# Reading a nanobody interface on a DUF1330 protein

The surface our nanobody covers has a stretch of strand at its centre, bordered by loops and short helical segments. It mixes charged side chains with an exposed tryptophan, prolines and accessible backbone groups, and it belongs to a DUF1330 domain-containing protein from the Terrabacteria group.

Target sequence: MRPIQPGAGNRADLADLGDRAPVGFGKRPDSFHSDAVFLKAPLTAAKAMQVVRLRDGVDRAWPGTGVVYFERLSAERTRSKMSAIVGTPEYQRMTIRSWSTTTKLLALLDEG

Starting nanobody: EVQLVESGGGLVQAGGSLRLSCVASGISISGRSLAWYRQPPGNERDWVATIDRTGPLYADSVKGRFTVSRDNAKNTLYLQMNSLEPEDTATYYCWDGYYNIWGQGTLVTVSS

The predicted pose of the binder on its target:
């Protein structure tokens, strides 16, 4: 898993990420593990969504701007299809970060 | 209870058009992230389009041919499918990500 690049994801981009997250995303950490999948150009969210695979009842994904929001049921983690992206060429342009890490960085950048 | 019900599928000649409907009950679709997926025979479900507060996003294979829209007054999501190709043959599902609820699907068959 590649680390987020703060220089590429400046404060405005990170703030937009949080504001545009799907309703309820990251709000149930006791039950779900939530990740932001950051996308490097030329990989688009539309293309990324085409290679993401979802286990029914376990995985959820939504496209965003330069990102895919991914959420998996923690209790069924071993059944998740999230790892299917590792075998794709698109994975070379993805950086996966937990939502908790992402929101912590966003909170630090918003201190005012 | 939250339900999504798709309709409008059928048999259509290549080059033809269909409009699919997804009527929601138990939730308001206004401002909600909703999506269309399709499952070709013998394959996994593939993402087709998402609509949220920022507007629609489409899979590359359908961009320019399909249009997703919503009618808040009728609590209905639509997928207008134009210039249909045999490769569009699939069962089409609507999806609400907040509740992780799928409709039962509507079959579209495109004959050559």
């Amino acid at each position: 898993m590649r680390p987020i690049q703060p220089g590429a994801g400046n404060r405005a981009d990170l703030a937009d990420l949080g504001d545009r997250a799907p309703v309820g995303f990251g709000k149930r950490p006791d039950s779900f593990h939530s990740d932001a999948v950051f996308l490097k150009a030329p990989l688009t969210a539309a293309k990324a969504m085409q290679v993401v695979r979802l286990r029914d009842g376990v995985d959820r994904a939504w496209p965003g701007t330069g990102v895919v929001y991914f959420e998996r049921l923690s209790a069924e983690r071993t059944r998740s299809k999230m790892s299917a992206i590792v075998g794709t060429p698109e994975y070379q342009r993805m950086t996966i970060r937990s939502w908790s890490t992402t929101t912590k960085l966003l909170a630090l950048l918003d201190e005012g | 209870e939250v339900q999504l019900v798709e309709s409008g599928g059928g048999l259509v000649q290549a080059g033809g058009s269909l409009r699919l409907s997804c009527v929601a009950s138990g939730i308001s679709i206004s401002g909600r992230s909703l999506a269309w997926y399709r499952q070709p025979p013998g394959n996994e479900r593939d993402w087709v389009a998402t609509i949220d507060r920022t507007g629609p996003l489409y899979a590359d294979s359908v961009k320019g041919r399909f249009t997703v829209s919503r009618d808040n007054a009728k609590n209905t999501l639509y997928l207008q499918m134009n210039s249909l190709e045999p490769e569009d043959t699939a069962t089409y599902y609507c999806w609400d990500g907040y509740y992780n609820i799928w409709g039962q699907g509507t079959l579209v068959t495109v004959s050559s």

All structures and binding effects here are predicted by a model, and none is an experimental finding. Numbering runs sequentially along each chain and follows no antibody scheme. A script makes each candidate by editing the baseline, the best nanobody so far. CDR1, CDR2 and CDR3 are the nanobody's binding loops.

## The loops across the central strand

What happens with T54D in CDR2 and G97L in CDR3?

Result: The predicted effect is strongly negative. In the baseline, binder Thr54 rests against target Arg20, and binder Gly97 makes a backbone hydrogen bond to target Arg60. The candidate has no reliable bound structure. Leucine may crowd the strand, but the aspartate could also be responsible.

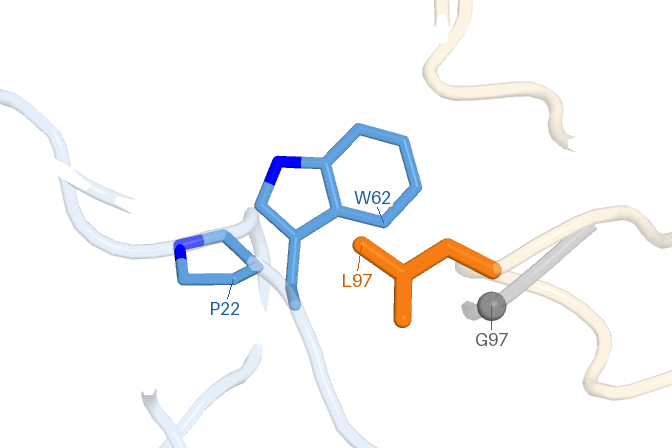
G97L beside target Pro22 and Trp62, with the old residue in gray, the new side chain in orange and target residues in blue. These views use one predicted model apiece and draw its polar contacts as dashes; the text follows the consensus of the predictions, so the two can differ.

How does the nanobody respond to S33K in CDR1 with G97S and Y98D in CDR3?

Result: It underperforms in silico by a wide margin. Binder Ser33 only grazes target Trp62, whereas binder Tyr98 lies against target Val23 and Gly24 and, like its neighbour Gly97, bonds through its backbone to target Arg60. Replacing a broad ring with a small charged group plausibly hurts, but the model cannot place this candidate with confidence.

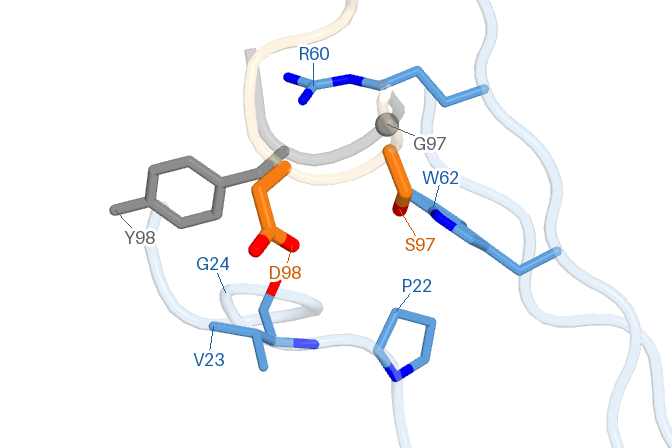
Y98D and G97S laid onto the baseline pose, near target Val23, Gly24, Arg60 and Trp62.

What do you expect from S28T in CDR1 with G55R and L57M in CDR2?

Result: Predicted affinity is higher, and all three edits enter the baseline. Binder position 28 has no lasting contact before or after. Binder Arg55 reaches where glycine could not and hydrogen bonds to target Thr65, despite the nearby positive charge of target Arg20. At binder position 57, leucine touches target Ala45, Ala46 and Pro63, while the more flexible methionine settles on Pro63 and Gly64.

Elsewhere, binder Ser33 gains a hydrogen bond to target Trp62, and binder Glu44 and Arg45 form salt bridges with target Arg53 and Asp56. Hydrogen bonds from binder Asp60 and Trp102 disappear, as does packing on target Val23. The CDR2 edits look the likelier contributors, though neither is tested alone.

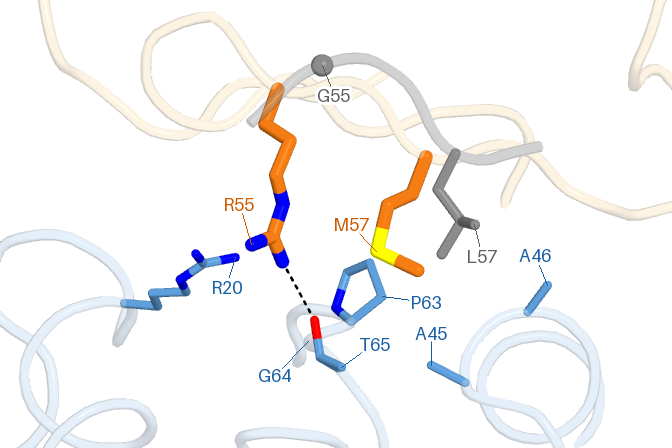
L57M and G55R with target Arg20, Ala45, Ala46, Pro63, Gly64 and Thr65.

## CDR3 and its partners around target Arg60

What follows from A59Q in CDR2 and W95L in CDR3?

Result: The pair is predicted to diminish binding sharply. Binder Gln59 gains a hydrogen bond and packing with target Gln50, which alanine only brushes. However, binder Trp95 lies against target Arg60 and Trp62, and leucine holds neither contact. A salt bridge from binder Asp46 to target Arg53 also goes. A flat aromatic face suits both arginine and tryptophan, so its loss probably outweighs the new bond.

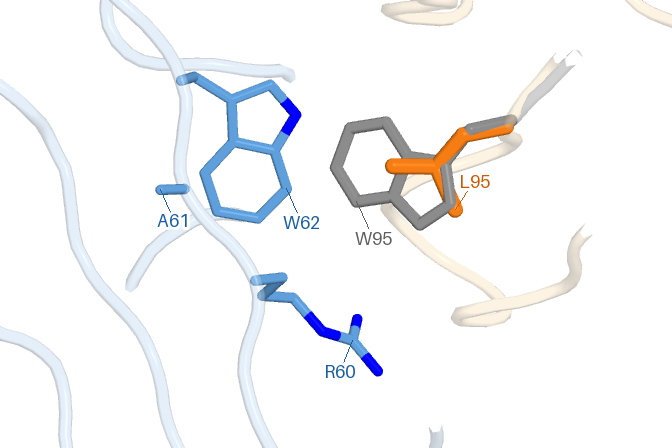
W95L beside target Arg60, Ala61 and Trp62.

Where do R53T in CDR2 and Y98H and N100I in CDR3 take us?

Result: Predicted affinity is much lower. Binder Arg53 hydrogen bonds to the backbone of target Ala21, a contact the shorter threonine loses. Binder His98 keeps the tyrosine's backbone bonds to target Arg28 and Arg60 but gives up its packing on Gly24 and Arg28. Binder Ile100 adds target Phe32 and Gly57 to the asparagine's contact with Arg60, apparently without making up the difference.

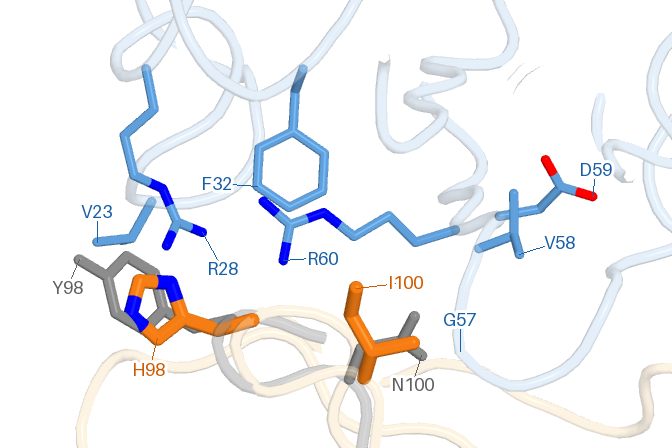
Y98H and N100I among target Arg28, Phe32, Gly57 and Arg60.

What about D52N in CDR2 alongside W95F and Y98K in CDR3?

Result: This candidate underperforms heavily in silico. Binder Asp52 only skims target Arg20 to Pro22, while the other edits shrink one packing ring and remove another. Lysine would also bring positive charge near target Arg28 and Arg60. Repulsion is a reasonable guess, but no dependable pose is available to confirm it.

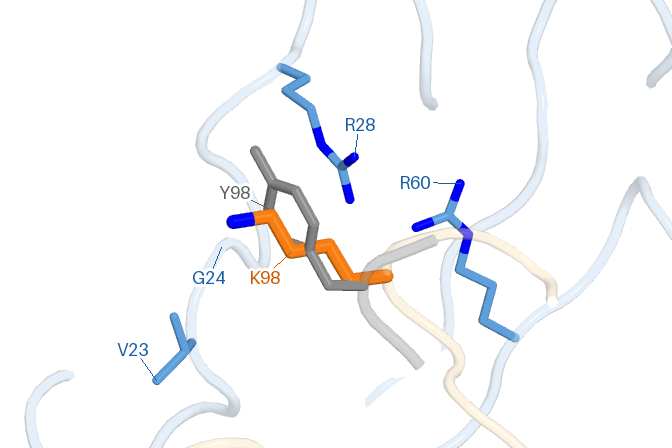
Y98K laid onto the baseline pose, with target Val23, Gly24, Arg28 and Arg60.

How do R53V in CDR2 and N100F in CDR3 compare with the baseline?

Result: Their predicted effect is large and negative. Binder Phe100 spreads over target Phe32 and Gly57 through Arg60, far beyond the asparagine's reach. Meanwhile, binder Val53 loses the bond to target Ala21, binder Tyr98 stops packing on target Arg28, and binder Ser33 loses its bond to target Trp62. The new ring may disturb how its neighbours sit.

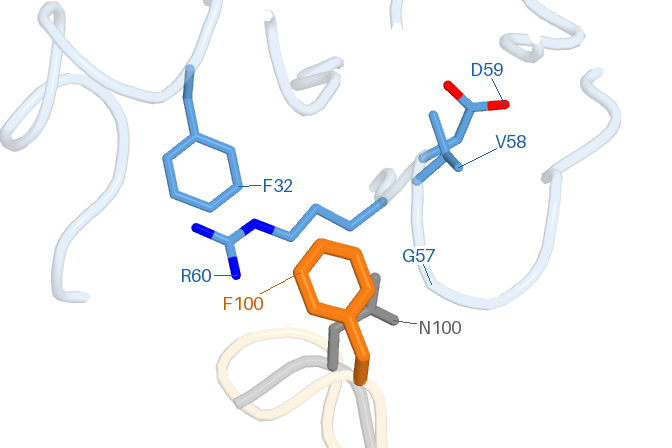
N100F with target Phe32 and Gly57 through Arg60.

What happens when T50G and Y58S in CDR2 accompany Y98T in CDR3?

Result: They are predicted to diminish binding greatly. In the baseline, binder Thr50 rests on target Pro63, binder Tyr58 grazes target Ala46, and binder Tyr98 covers target Gly24 and Arg28. Every edit removes bulk, so lost packing is a plausible cause, although the candidate's placement is uncertain.

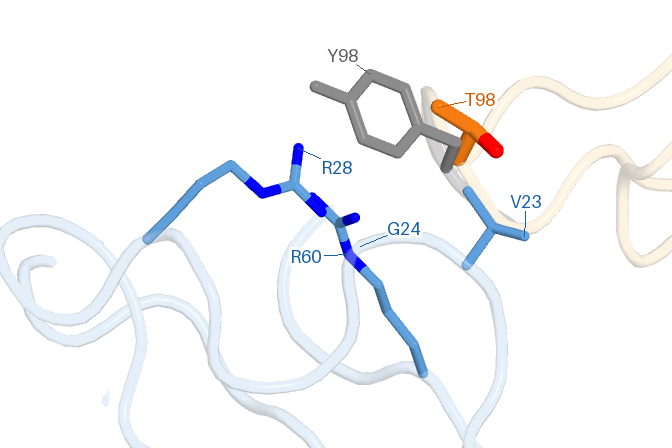
Y98T laid onto the baseline pose, near target Val23, Gly24, Arg28 and Arg60.

What would you predict for L34M in CDR1 and G97A in CDR3?

Result: Predicted affinity is far lower. Neither residue at binder position 34 steadily touches the target. Binder Ala97 retains the backbone bond to target Arg60 and adds packing on target Trp62. These contacts do not explain the drop.

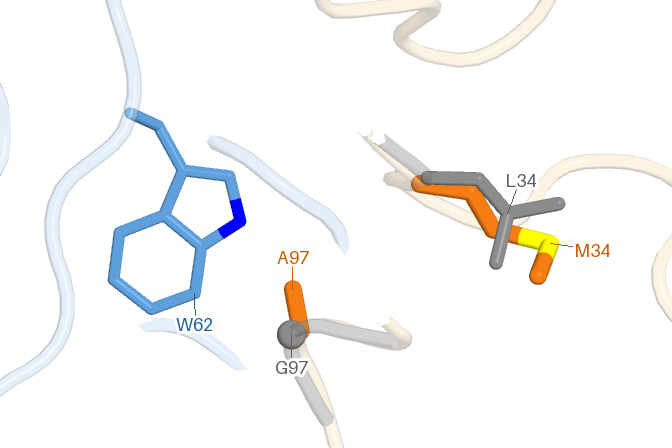
G97A and L34M, shown with target Trp62.

## CDR2 and CDR3 along the strand

How does a candidate with M57F in CDR2 and Y98P in CDR3 fare?

Result: It underperforms in silico. Binder Phe57 covers target Pro63 and Gly64, as methionine does. Binder Pro98 touches target Val23 but loses the tyrosine's packing and its backbone bonds to target Arg28 and Arg60. Proline has neither an aromatic face nor a backbone amide hydrogen, making it the likelier cause.

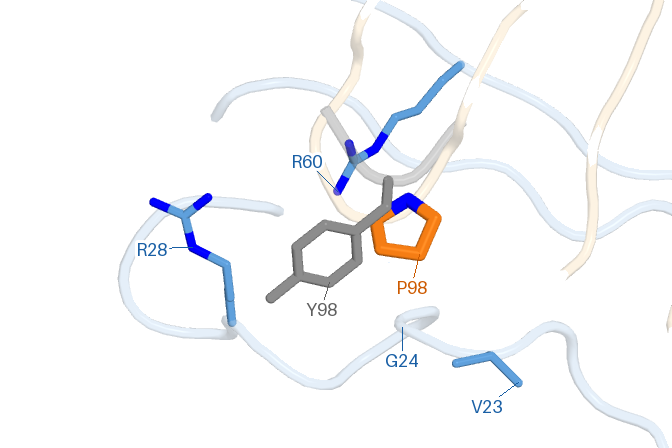
Y98P with target Val23, Gly24, Arg28 and Arg60.

What if the edits all fall in CDR2, as R53K, R55S and A59T?

Result: Predicted affinity is essentially unchanged, and the baseline stays. Binder Lys53 and Ser55 lose the arginines' bonds to target Ala21 and Thr65, while binder Thr59 gains one to target Gln50. That gain and reduced repulsion near target Arg20 may offset the losses, or these bonds may simply matter little.

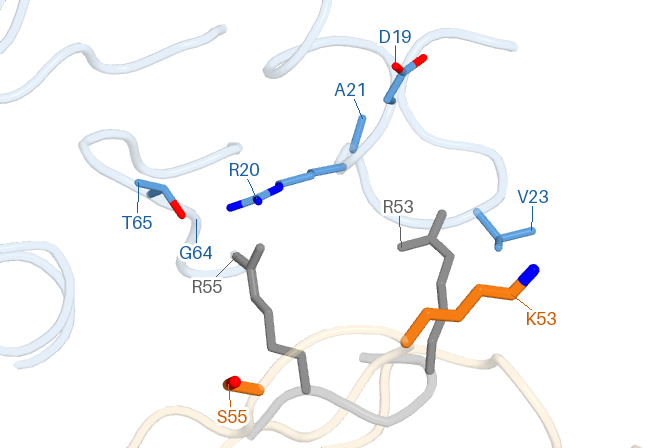
R53K and R55S near target Asp19, Arg20, Ala21 and Thr65.

And what of W95Y and G97T, both in CDR3?

Result: The predicted effect is negative. Binder Tyr95 trades the tryptophan's packing for a hydrogen bond to the backbone of target Asp59. Binder Thr97 keeps its backbone bond and now leans on target Arg60 and Trp62. These contacts may be an incomplete substitute for the larger ring.

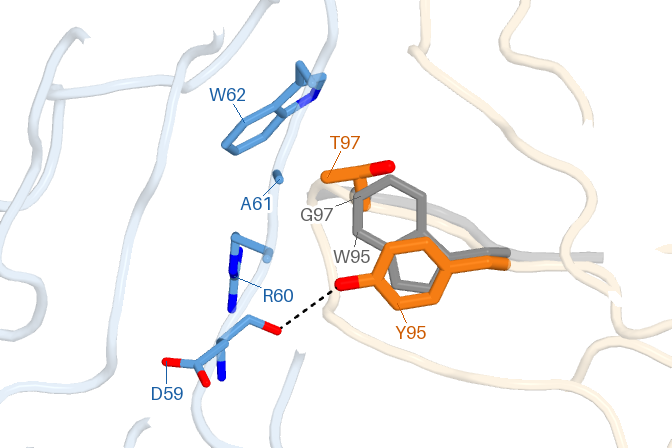
G97T and W95Y beside target Asp59, Arg60, Ala61 and Trp62.

What comes of pairing M57F in CDR2 with G97P in CDR3?

Result: The pair is predicted to boost binding, and both edits join the baseline. Binder Phe57 keeps the contacts with target Pro63 and Gly64. Binder Pro97 preserves the backbone bond to target Arg60, which its carbonyl can still accept, and adds packing on target Trp62. Binder Arg53 and Arg55 gain bonds to the backbone of target Arg20, while binder Ser33, Tyr37 and Arg45 lose contacts.

Alanine and threonine at position 97 also reach target Trp62, so that contact seems insufficient. Proline may hold the loop in a favourable shape, though its contribution cannot be separated from phenylalanine's.

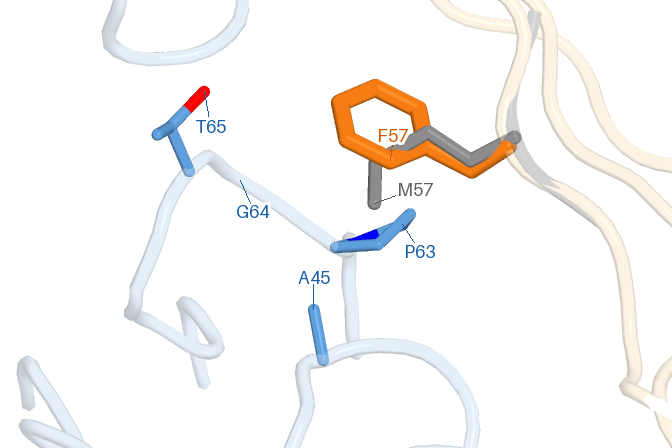
M57F with target Ala45, Pro63, Gly64 and Thr65.

How does this baseline respond to R55K and F57M in CDR2 with P97A in CDR3?

Result: The candidate greatly underperforms in silico. Binder Lys55 bonds to target Arg20 through its own backbone but lacks the arginine's packing, and binder Arg53 loses its bond to that residue. Binder Met57 and Ala97 keep their predecessors' partners, with methionine also touching target Arg20. So much is retained that loop rigidity may be part of the explanation.

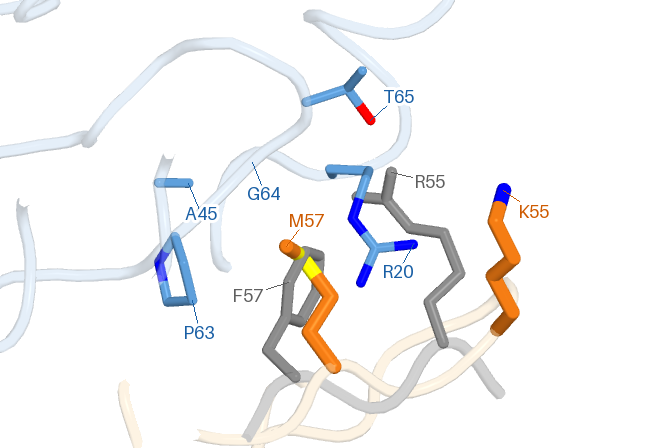
F57M and R55K near target Arg20, Pro63, Gly64 and Thr65.

## The rim near target Val23

What do G31D and R32Y do in CDR1?

Result: Predicted affinity is substantially lower. Binder position 31 only brushes target Val23 before and after, and binder Tyr32 adds a similarly faint touch where arginine has no steady contact. Binder Asp52 gains packing on target Pro22, while binder Arg53 loses its bond to target Arg20. Such small shifts leave the size of the drop unexplained.

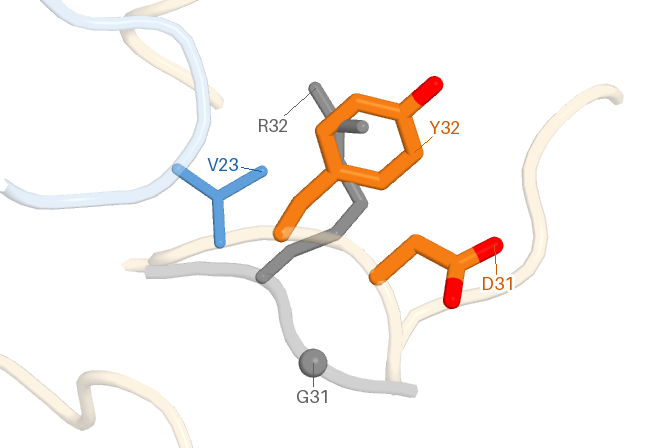
G31D and R32Y beside target Val23.

What is your guess for G31W in CDR1 with Y98F in CDR3?

Result: The predicted effect is strongly negative. Despite its size, binder Trp31 still only grazes target Val23. Binder Phe98 keeps its contacts with target Gly24 and Arg60 but loses both packing and the backbone bond with target Arg28. The tyrosine hydroxyl may help seat the ring, although replacing the flexible binder Gly31 could also be costly.

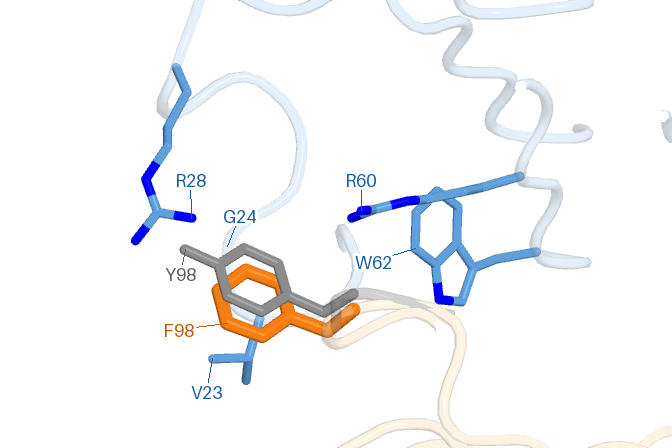
Y98F among target Val23, Gly24, Arg28, Arg60 and Trp62.

## The whole interface

The best design carries S28T, G55R, L57F (by way of methionine) and G97P. It far outperforms the starting nanobody in silico, and its interface is modelled with confidence.

Final nanobody: EVQLVESGGGLVQAGGSLRLSCVASGITISGRSLAWYRQPPGNERDWVATIDRTRPFYADSVKGRFTVSRDNAKNTLYLQMNSLEPEDTATYYCWDPYYNIWGQGTLVTVSS

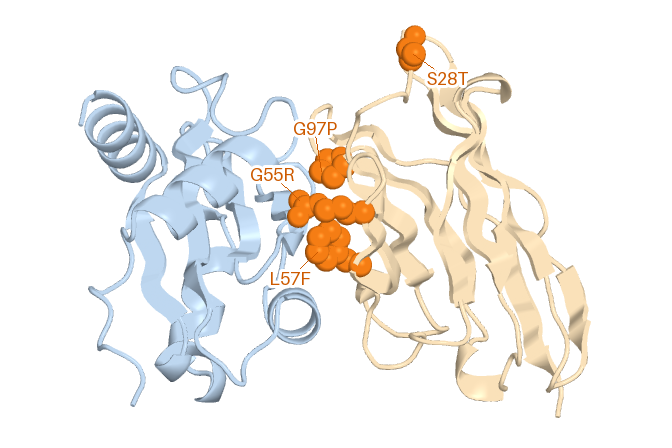
The final complex, with the target pale blue, the binder pale orange and side chains that differ from the start as orange spheres.

What, then, does this target want? The predictions favor a CDR3 that combines backbone hydrogen bonds with ring packing. Binder Trp95 lies on target Leu54 and Arg60, binder Pro97 meets target Trp62, and binder Tyr98 covers target Gly24 and Arg28. The latter two binder residues also bond to target Arg60 through their backbones.

Alongside CDR3, they favor nonpolar contact from binder Phe57 and Thr50 on target Pro63, and from binder framework Trp47 on target Ala46 and Met49. Long hydrogen bond donors at binder positions 53 and 55 suit the backbone around target Arg20, though one candidate replaces both arginines at no clear cost.

Because edits always come in groups, the cautions are inferences. The predictions argue against shrinking binder Trp95, replacing binder Tyr98 or Gly31, or putting leucine, serine, alanine or threonine at binder position 97. They also give no support for adding hydrophobic bulk at binder position 100 merely to touch more of the target.